# Fitting a nanobody to a charged patch on an acetyltransferase

This site on a Lentilactobacillus acetyltransferase poses a problem of mixed charge. Two runs of aspartates lie beside arginines, lysines and a few nonpolar side chains, so a binder residue that attracts one neighbour may repel the next.

Target sequence: MIIYSATAKISSKQLANLIAHSKSQRPTNDLGRLTRMIRNANLLYSAWDDDRLVGVVRGFSDEATCCYLSELVVRDDYPQLEISRKLINKIHRELGSGISLVSAVIPDSLATDEKMGFEQIDSGFQLPREY

Starting nanobody (VHH), 122 residues: QVQLVESGGGLVQPGGSLRLSCAASGFTFGKSAMGWYRQAPGKQRELVARFGPYGYTKYADSVKGRFTISGDNAKNTVYLQMNSLKPEDTAVYYCNALVWKPGEDGTDEDYWGQGTQVTVSS

Modelled complex:
């Protein structure tokens, strides 16, 4: 049974193990960077199979107008669409319908799911990481 | 000691079928993901099918509808039923186990079999 939590503590090693067994391309060799990612997000939901971390959604919100979802990661050996949908729905329910969710990390299969209600936007720009 | 032993490979004509078996020992079967990977000459090893916790399955797009993965907990064995075989399915097929090592900072560890050759040729 998958348990979803807003309050469970996540270690950088647990996050590294999750990322390493997902489709995410994020390097996991810098545990300090992973720690800062966990610590500095003001929105974080996790999915657990007993003591195994199987999914994370992480983001930033002003809690008034918008939320940027910076990471959505689910293990490859679990039902990715179902877990991803539940993680996003938990954040959306917490923030309320007056806040828009913006992301560049939502997989196409979820972004085009009519039940989710995402609309594609065309006006995004990124300065990419150099390292 | 984790051990994975594959069997069932061989030579088959296009359109034929094979069933691969992987006998597993040395770990708790129910928390581990098991699967099949393949590697053709000059190519990278790629996922073919995986059988995860709670019976969730995943297949490479190139084999969907033709291959079926299944498990038998009583025999600690995972099977790959391969139907409608094509010459591009020719590869060494490796059994893989992703074994959960529980604890405060639990982790997953990969284990591999020695491989079994599948050749699809006229």
């Amino acid at each position: 049974m998958i348990i979803y939590s807003a309050t469970a503590k996540i270690s950088s090693k647990q996050l590294a193990n999750l990322i390493a067994h997902s489709k995410s391309q994020r390097p996991t060799n810098d545990l300090g960077r992973l720690t800062r990612m966990i610590r500095n997000a003001n929105l974080l939901y996790s999915a657990w199979d007993d003591d195994r971390l199987v999914g994370v959604v992480r983001g930033f919100s002003d809690e008034a107008t918008c939320c940027y979802l910076s990471e959505l990661v689910v293990r490859d050996d679990y039902p990715q669409l179902e877990i991803s949908r539940k993680l996003i729905n938990k954040i959306h329910r917490e923030l309320g319908s007056g806040i828009s969710l913006v992301s560049a990390v939502i997989p196409d299969s979820l972004a085009t799911d009519e039940k989710m209600g995402f609309e594609q936007i065309d006006s995004g720009f990124q300065l990419p990481r150099e390292y | 000691q984790v051990q994975l032993v594959e069997s069932g490979g061989g030579l088959v004509q296009p359109g034929g079928s094979l069933r691969l078996s992987c006998a597993a020992s040395g770990f708790t079967f129910g928390k581990s993901a098991m699967g099949w990977y393949r590697q053709a000459p000059g190519k990278q090893r790629e996922l073919v099918a995986r059988f995860g916790p709670y019976g969730y399955t995943k297949y490479a797009d190139s084999v969907k509808g033709r291959f079926t993965i299944s498990g038998d907990n009583a025999k600690n064995t995972v099977y790959l039923q391969m139907n409608s075989l094509k010459p591009e399915d020719t590869a060494v097929y490796y059994c893989n186990a992703l074994v959960w090592k529980p604890g405060e900072d639990g982790t997953d560890e990969d284990y591999w079999g020695q491989g079994t050759q599948v050749t699809v040729s006229s």

All structures and binding effects here are predicted by computer rather than measured in a laboratory. Numbering runs sequentially along each chain, not by an antibody scheme. Substitutions are always in the nanobody, whose binding loops are CDR1, CDR2 and CDR3.

## Variant 1

Q: Glycine 55 in CDR2 has no steady contact with the target. What does changing it to serine do?

A: Computed binding goes up, and Ser55 is kept. Serine finds no steady partner either, so the contacts do not explain the gain.

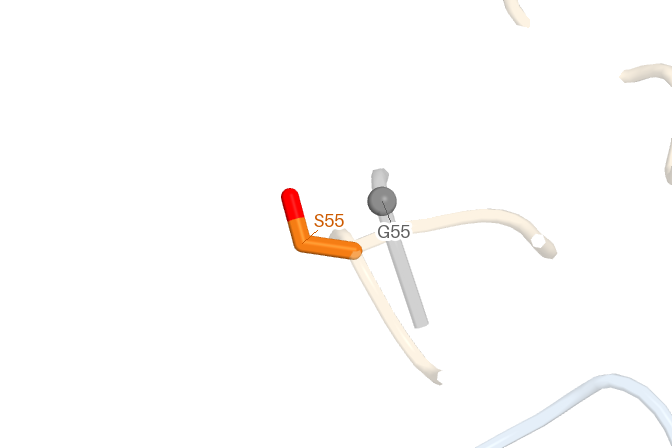
Glycine 55 (old, gray) to serine (new, orange), with no target residue (blue in other close-ups) near enough to draw. These views use one predicted model apiece and draw its polar contacts as dashes; the discussion ignores those that don't recur across predictions.

## Variant 2

Q: In CDR2, Tyr56 lies against target Asp77, Tyr78 and Pro79; in CDR3, Leu98 rests on target His21. What follows from tyrosine 56 to valine plus leucine 98 to arginine?

A: The variant is predicted to bind more tightly, and both substitutions carry forward. Val56 retains target Tyr78 and Pro79. Arg98 still touches target His21 and adds salt bridges to Asp76 and Asp77. These plausibly outweigh its closeness to positive target Arg75 and the loss of binder Lys58's bridge to target Asp76.

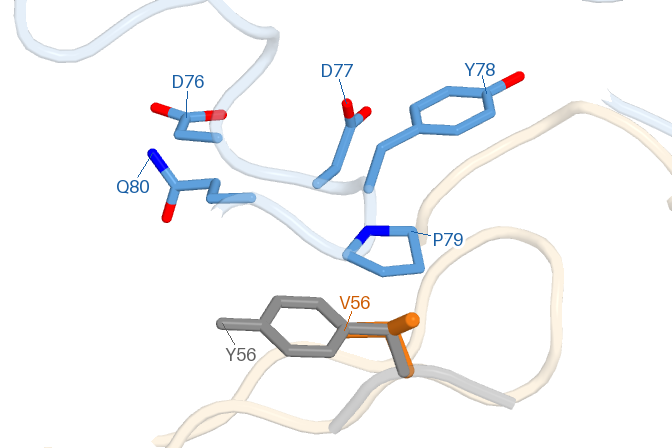
Tyrosine 56 to valine, beside target Asp77, Tyr78 and Pro79.

## Variant 3

Q: In CDR3, Trp100 hydrogen-bonds to target Asp51 and leans on Asp51 and Arg52. Binder Asp108 forms salt bridges with target Arg52 and Arg75, hydrogen-bonds to Asn17 and touches His21. How do tryptophan 100 to lysine and aspartate 108 to glutamine fare together?

A: Predicted binding is far weaker, and the pair is dropped. No reliable bound arrangement emerges. Removing a broad ring and a negative charge beside the target's arginines could both contribute.

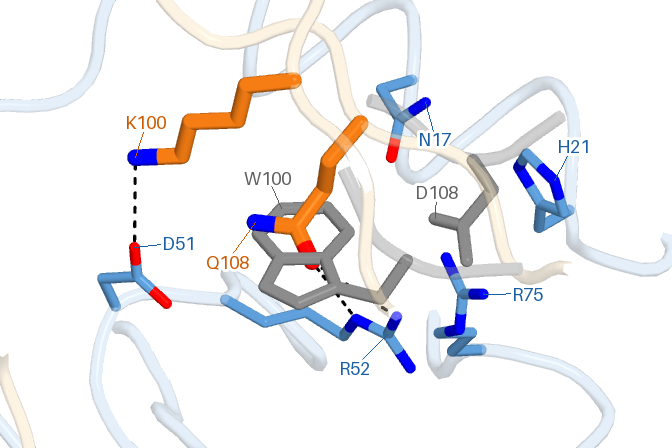
Tryptophan 100 to lysine and aspartate 108 to glutamine, near target Asp51, Arg52 and Arg75.

## Variant 4

Q: In CDR2, Gly52 grazes target Asp77, while Tyr54 hydrogen-bonds to the target's Met1 backbone and contacts its Ile2 and Tyr78. What about glycine 52 to histidine with tyrosine 54 to phenylalanine?

A: This is a much poorer predicted binder than the best design so far, and its placement is uncertain. Histidine may crowd a tight space, and phenylalanine lacks tyrosine's hydrogen-bonding hydroxyl; the effects cannot be separated.

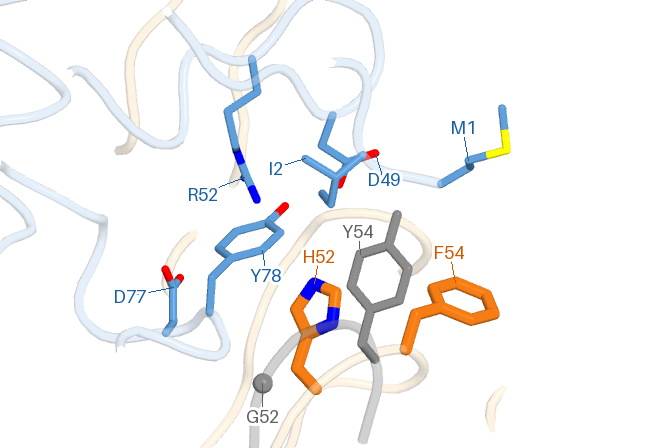
Glycine 52 to histidine and tyrosine 54 to phenylalanine, near target Met1, Asp77 and Tyr78.

## Variant 5

Q: Given Tyr54's contacts with target Met1, Ile2 and Tyr78, what does tyrosine 54 to asparagine do alone?

A: It is predicted to weaken binding, so tyrosine stays. Asn54 holds no steady contact, and binder Ala33 loses touch with target Asp77. Asparagine is probably too short to replace the ring and its hydroxyl.

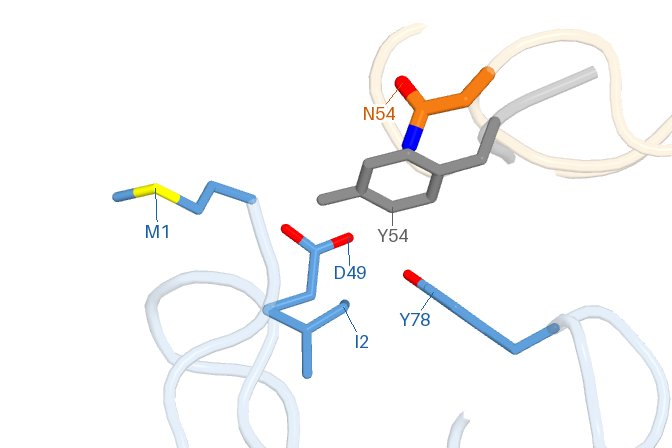
Tyrosine 54 to asparagine, with target Met1, Ile2, Asp49 and Tyr78.

## Variant 6

Q: Lys58 in CDR2 sits near the like charge of target Lys23, and binder Arg98 bridges target Asp76 and Asp77. What comes of lysine 58 to arginine with arginine 98 to lysine?

A: Computed binding goes down sharply, and neither is kept. Arg58 gains a bridge to target Asp76, but Lys98 loses both bridges, retaining only target His21. Arginine's broad, forked tip may span two carboxylates where lysine's single amine cannot.

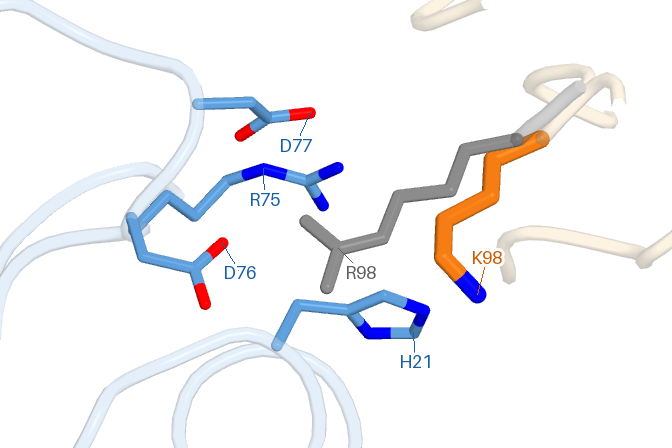
Arginine 98 to lysine, with target His21, Arg75, Asp76 and Asp77.

## Variant 7

Q: In CDR1, Phe29 has no steady partner and Ala33 touches target Asp77; binder Val56 meets target Tyr78 and Pro79. What do phenylalanine 29 to serine, alanine 33 to proline and valine 56 to tyrosine do?

A: Predicted binding is about unchanged, and the best design so far stands. Ser29 and Pro33 change no contacts, while Tyr56 adds one with target Asp77. The effects may be small or may cancel.

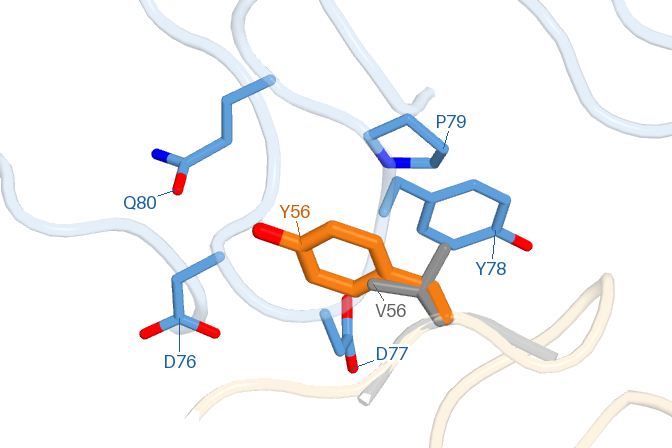
Valine 56 to tyrosine, beside target Asp77, Tyr78 and Pro79.

## Variant 8

Q: Gly52 skims target Asp77, and binder Asp108 pairs with target Arg52 and Arg75. What happens with glycine 52 to arginine plus aspartate 108 to threonine?

A: The variant underperforms heavily in silico, yields no dependable complex and is set aside. Added bulk at 52, lost charge at 108, or both could be responsible.

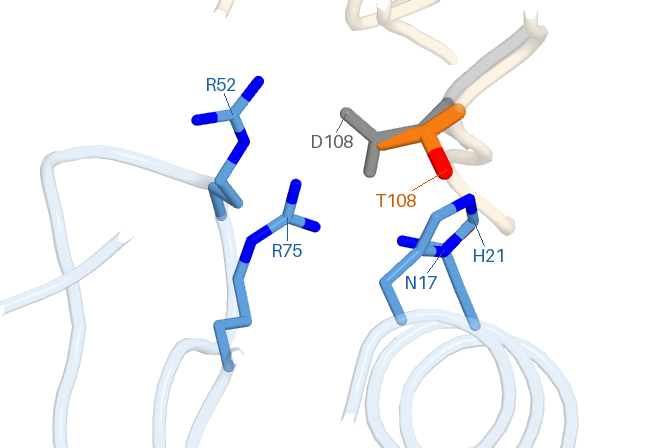
Aspartate 108 to threonine, overlaid on the earlier design's pose near target Arg52 and Arg75.

## Variant 9

Q: Lys31 in CDR1 bridges target Asp49 and Asp50. Binder Tyr54 contacts target Met1, Ile2 and Tyr78, and CDR3's Pro102 brushes target Asp51. How do lysine 31 to histidine, tyrosine 54 to asparagine and proline 102 to lysine fare?

A: The variant is predicted to bind far more weakly and is discarded. His31 keeps a backbone hydrogen bond to target Arg52 but loses both bridges, and Asn54 scarcely reaches target Tyr78. Lys102 bridges target Asp50 and contacts Asp51, apparently too little compensation.

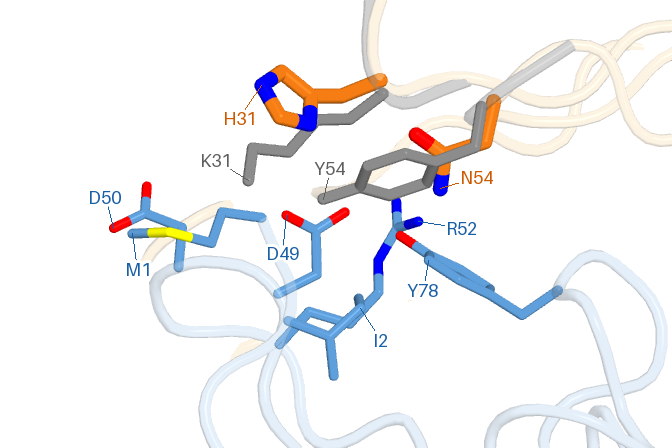
Lysine 31 to histidine and tyrosine 54 to asparagine, near target Asp49, Asp50 and Tyr78.

## Variant 10

Q: Val56 contacts target Tyr78 and Pro79. In CDR3, Gly103 makes a backbone hydrogen bond to target Asp51, while Asp105 hydrogen-bonds to target Ser11 and touches Lys13. What follows from valine 56 to isoleucine, glycine 103 to phenylalanine and aspartate 105 to tyrosine?

A: Computed binding goes down, so none is retained. Ile56 keeps only target Pro79, Phe103 has no steady contact, and Tyr105 rests against target Ser11 and Lys13. Losing two hydrogen bonds may cost more than the added bulk returns.

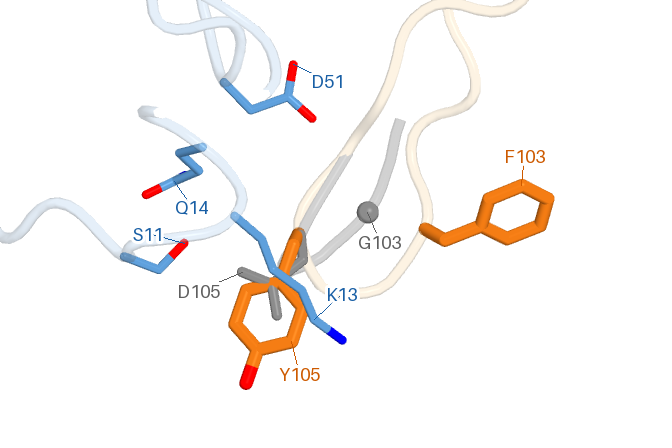
Glycine 103 to phenylalanine and aspartate 105 to tyrosine, near target Ser11, Lys13 and Asp51.

## Variant 11

Q: Asp108 engages target Asn17, His21, Arg52 and Arg75. What does aspartate 108 to lysine do alone?

A: It is predicted to weaken binding greatly, so aspartate stays. The nanobody cannot be placed with confidence. Lysine probably repels the two arginines, and the earlier neutral replacements, though never tested alone, are consistent with a need for negative charge.

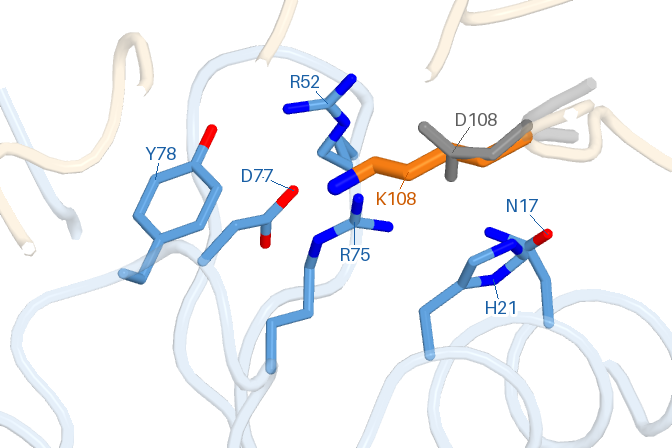
Aspartate 108 to lysine, overlaid on the earlier design's pose near target Asn17, Arg52 and Arg75.

## Variant 12

Q: Trp100 lies against target Asp51 and Arg52, hydrogen-bonding to the former. What about tryptophan 100 to aspartate?

A: The result is a far poorer predicted binder with no trustworthy pose, and tryptophan remains. Since the variant carrying lysine here also suffered, the ring's surface and hydrogen bond probably offer something neither charge supplies.

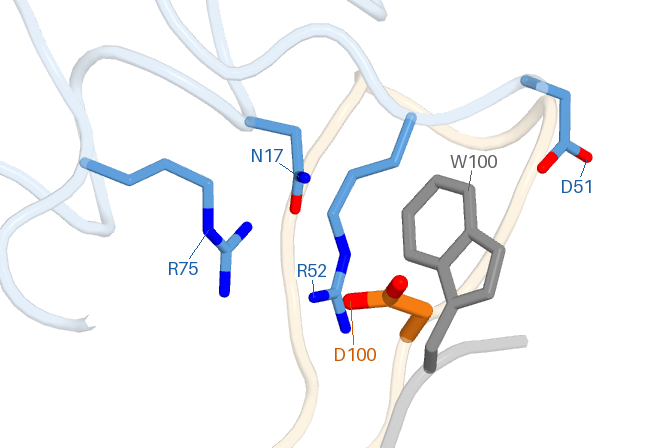
Tryptophan 100 to aspartate, overlaid on the earlier design's pose near target Asp51 and Arg52.

## Variant 13

Q: Ala33 touches target Asp77, binder Val56 meets target Tyr78 and Pro79, and binder Lys58 neighbours target Lys23. What comes of alanine 33 to proline, valine 56 to tyrosine and lysine 58 to aspartate?

A: This variant outperforms the best design so far in silico, and all three substitutions carry forward. Pro33 keeps target Asp77, Tyr56 adds contact with that residue and a hydrogen bond to target Gln80, and binder Arg50 settles against target Asp76. Asp58 only grazes target Lys23. Variant 7 shared the first two substitutions without gain, which suggests that relieving repulsion at 58 helps, though no variant isolates it.

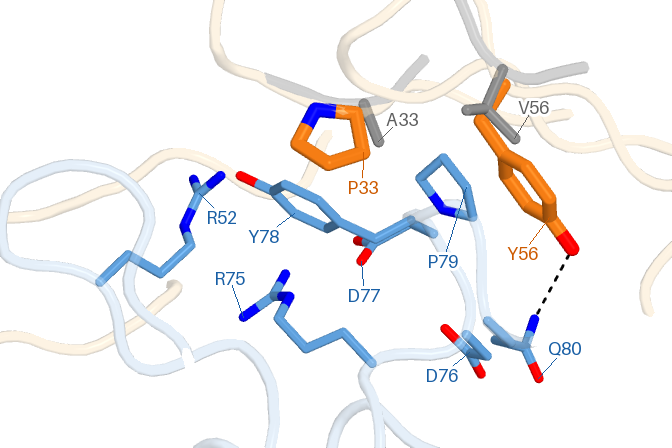
Alanine 33 to proline and valine 56 to tyrosine, near target Asp77, Tyr78, Pro79 and Gln80.

## Variant 14

Q: Tyr56 spans target Asp77 to Gln80, CDR3's Glu104 brushes target Gln14, and binder Asp108 bridges target Arg52 and Arg75. How do tyrosine 56 to arginine, glutamate 104 to leucine and aspartate 108 to serine fare?

A: Computed binding falls steeply, and the set is dropped. With no reliable complex to inspect, the loss of Asp108 is a likely cause, though the other substitutions may contribute.

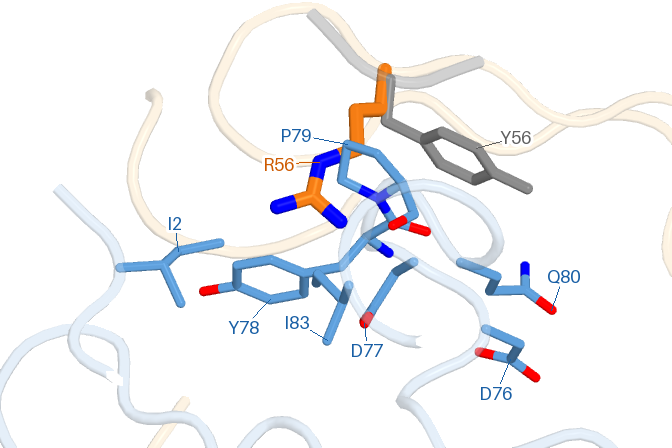
Tyrosine 56 to arginine, overlaid on the earlier design's pose near target Asp77, Tyr78, Pro79 and Gln80.

## Variant 15

Q: Pro33 touches target Asp77, and binder Arg98 bridges target Asp76 and Asp77 while lying near Arg75. What happens with proline 33 to alanine plus arginine 98 to glutamate?

A: The variant is predicted to bind much more weakly and is not kept. Glu98 bridges target Arg75 but faces negative Asp77, and binder Arg50 loses its packing against target Asp76 and Asp77. New contacts from binder Tyr54 to target Pro79 and binder Asp105 to target Lys13 do not compensate. Ala33 preserves its contact, making the charge reversal the likelier cause.

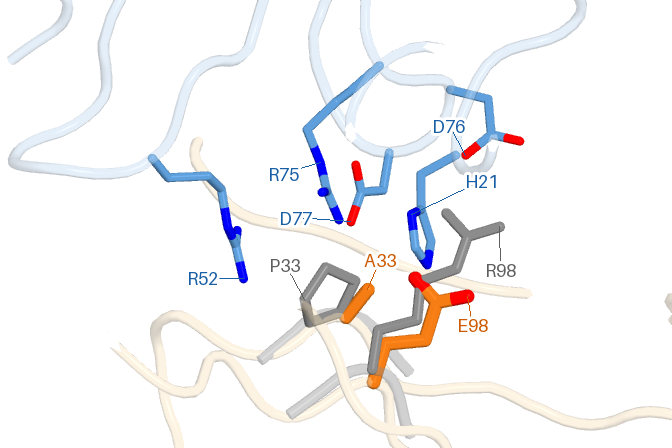
Proline 33 to alanine and arginine 98 to glutamate, near target Arg75, Asp76 and Asp77.

## Variant 16

Q: Lys31 bridges target Asp49 and Asp50, binder Arg98 bridges target Asp76 and Asp77, and CDR3's Asp110 hydrogen-bonds to target His21. What do lysine 31 to tyrosine, arginine 98 to glutamine and aspartate 110 to histidine do?

A: The combination underperforms by a wide margin in silico and is discarded. Its placement is unresolved, plausibly because both aspartate runs lose a positive partner at once.

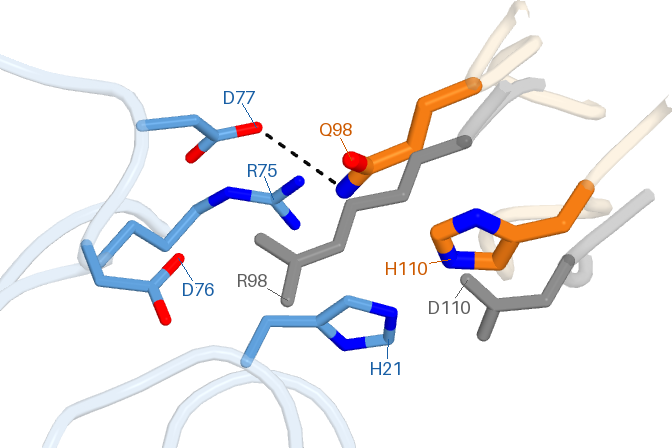
Arginine 98 to glutamine and aspartate 110 to histidine, near target His21, Asp76 and Asp77.

## What this target wants from a binder

The overall best is variant 13, which differs from the start by Pro33, Ser55, Asp58 and Arg98. It is a far better predicted binder than the starting nanobody, with a moderately confident modelled interface.

Final sequence: QVQLVESGGGLVQPGGSLRLSCAASGFTFGKSPMGWYRQAPGKQRELVARFGPYSYTDYADSVKGRFTISGDNAKNTVYLQMNSLKPEDTAVYYCNARVWKPGEDGTDEDYWGQGTQVTVSS

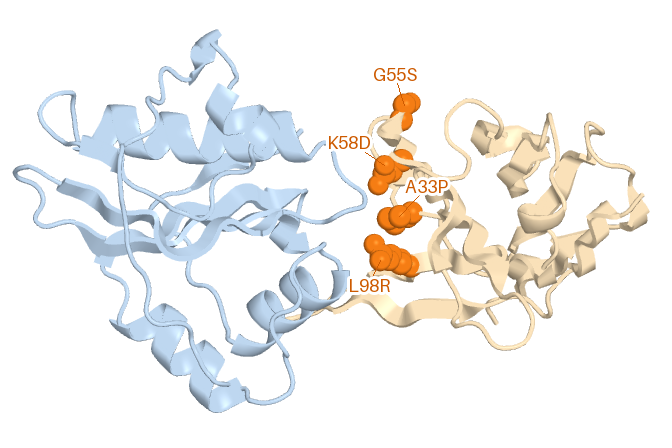
The final complex, with the target pale blue, the binder pale orange and side chains that differ from the start as orange spheres.

The predictions favor matching each local charge: aspartate at binder 108 for target Arg52 and Arg75, arginine at 98 for target Asp76 and Asp77, and probably lysine at 31 for target Asp49 and Asp50. They also favor aromatic side chains that can hydrogen-bond: Trp100 against target Asp51 and Arg52, and Tyr54 against target Met1, Ile2 and Tyr78. Position 56 accepts valine or tyrosine. Single substitutions support the choices at 54, 100 and 108; the other preferences are inferred from combinations.

The predictions discourage removing the negative charge at 108 or the rings at 54 and 100. More tentatively, they argue against bulk at 52, positive charge at 58 beside target Lys23, and replacing Arg98, even with lysine.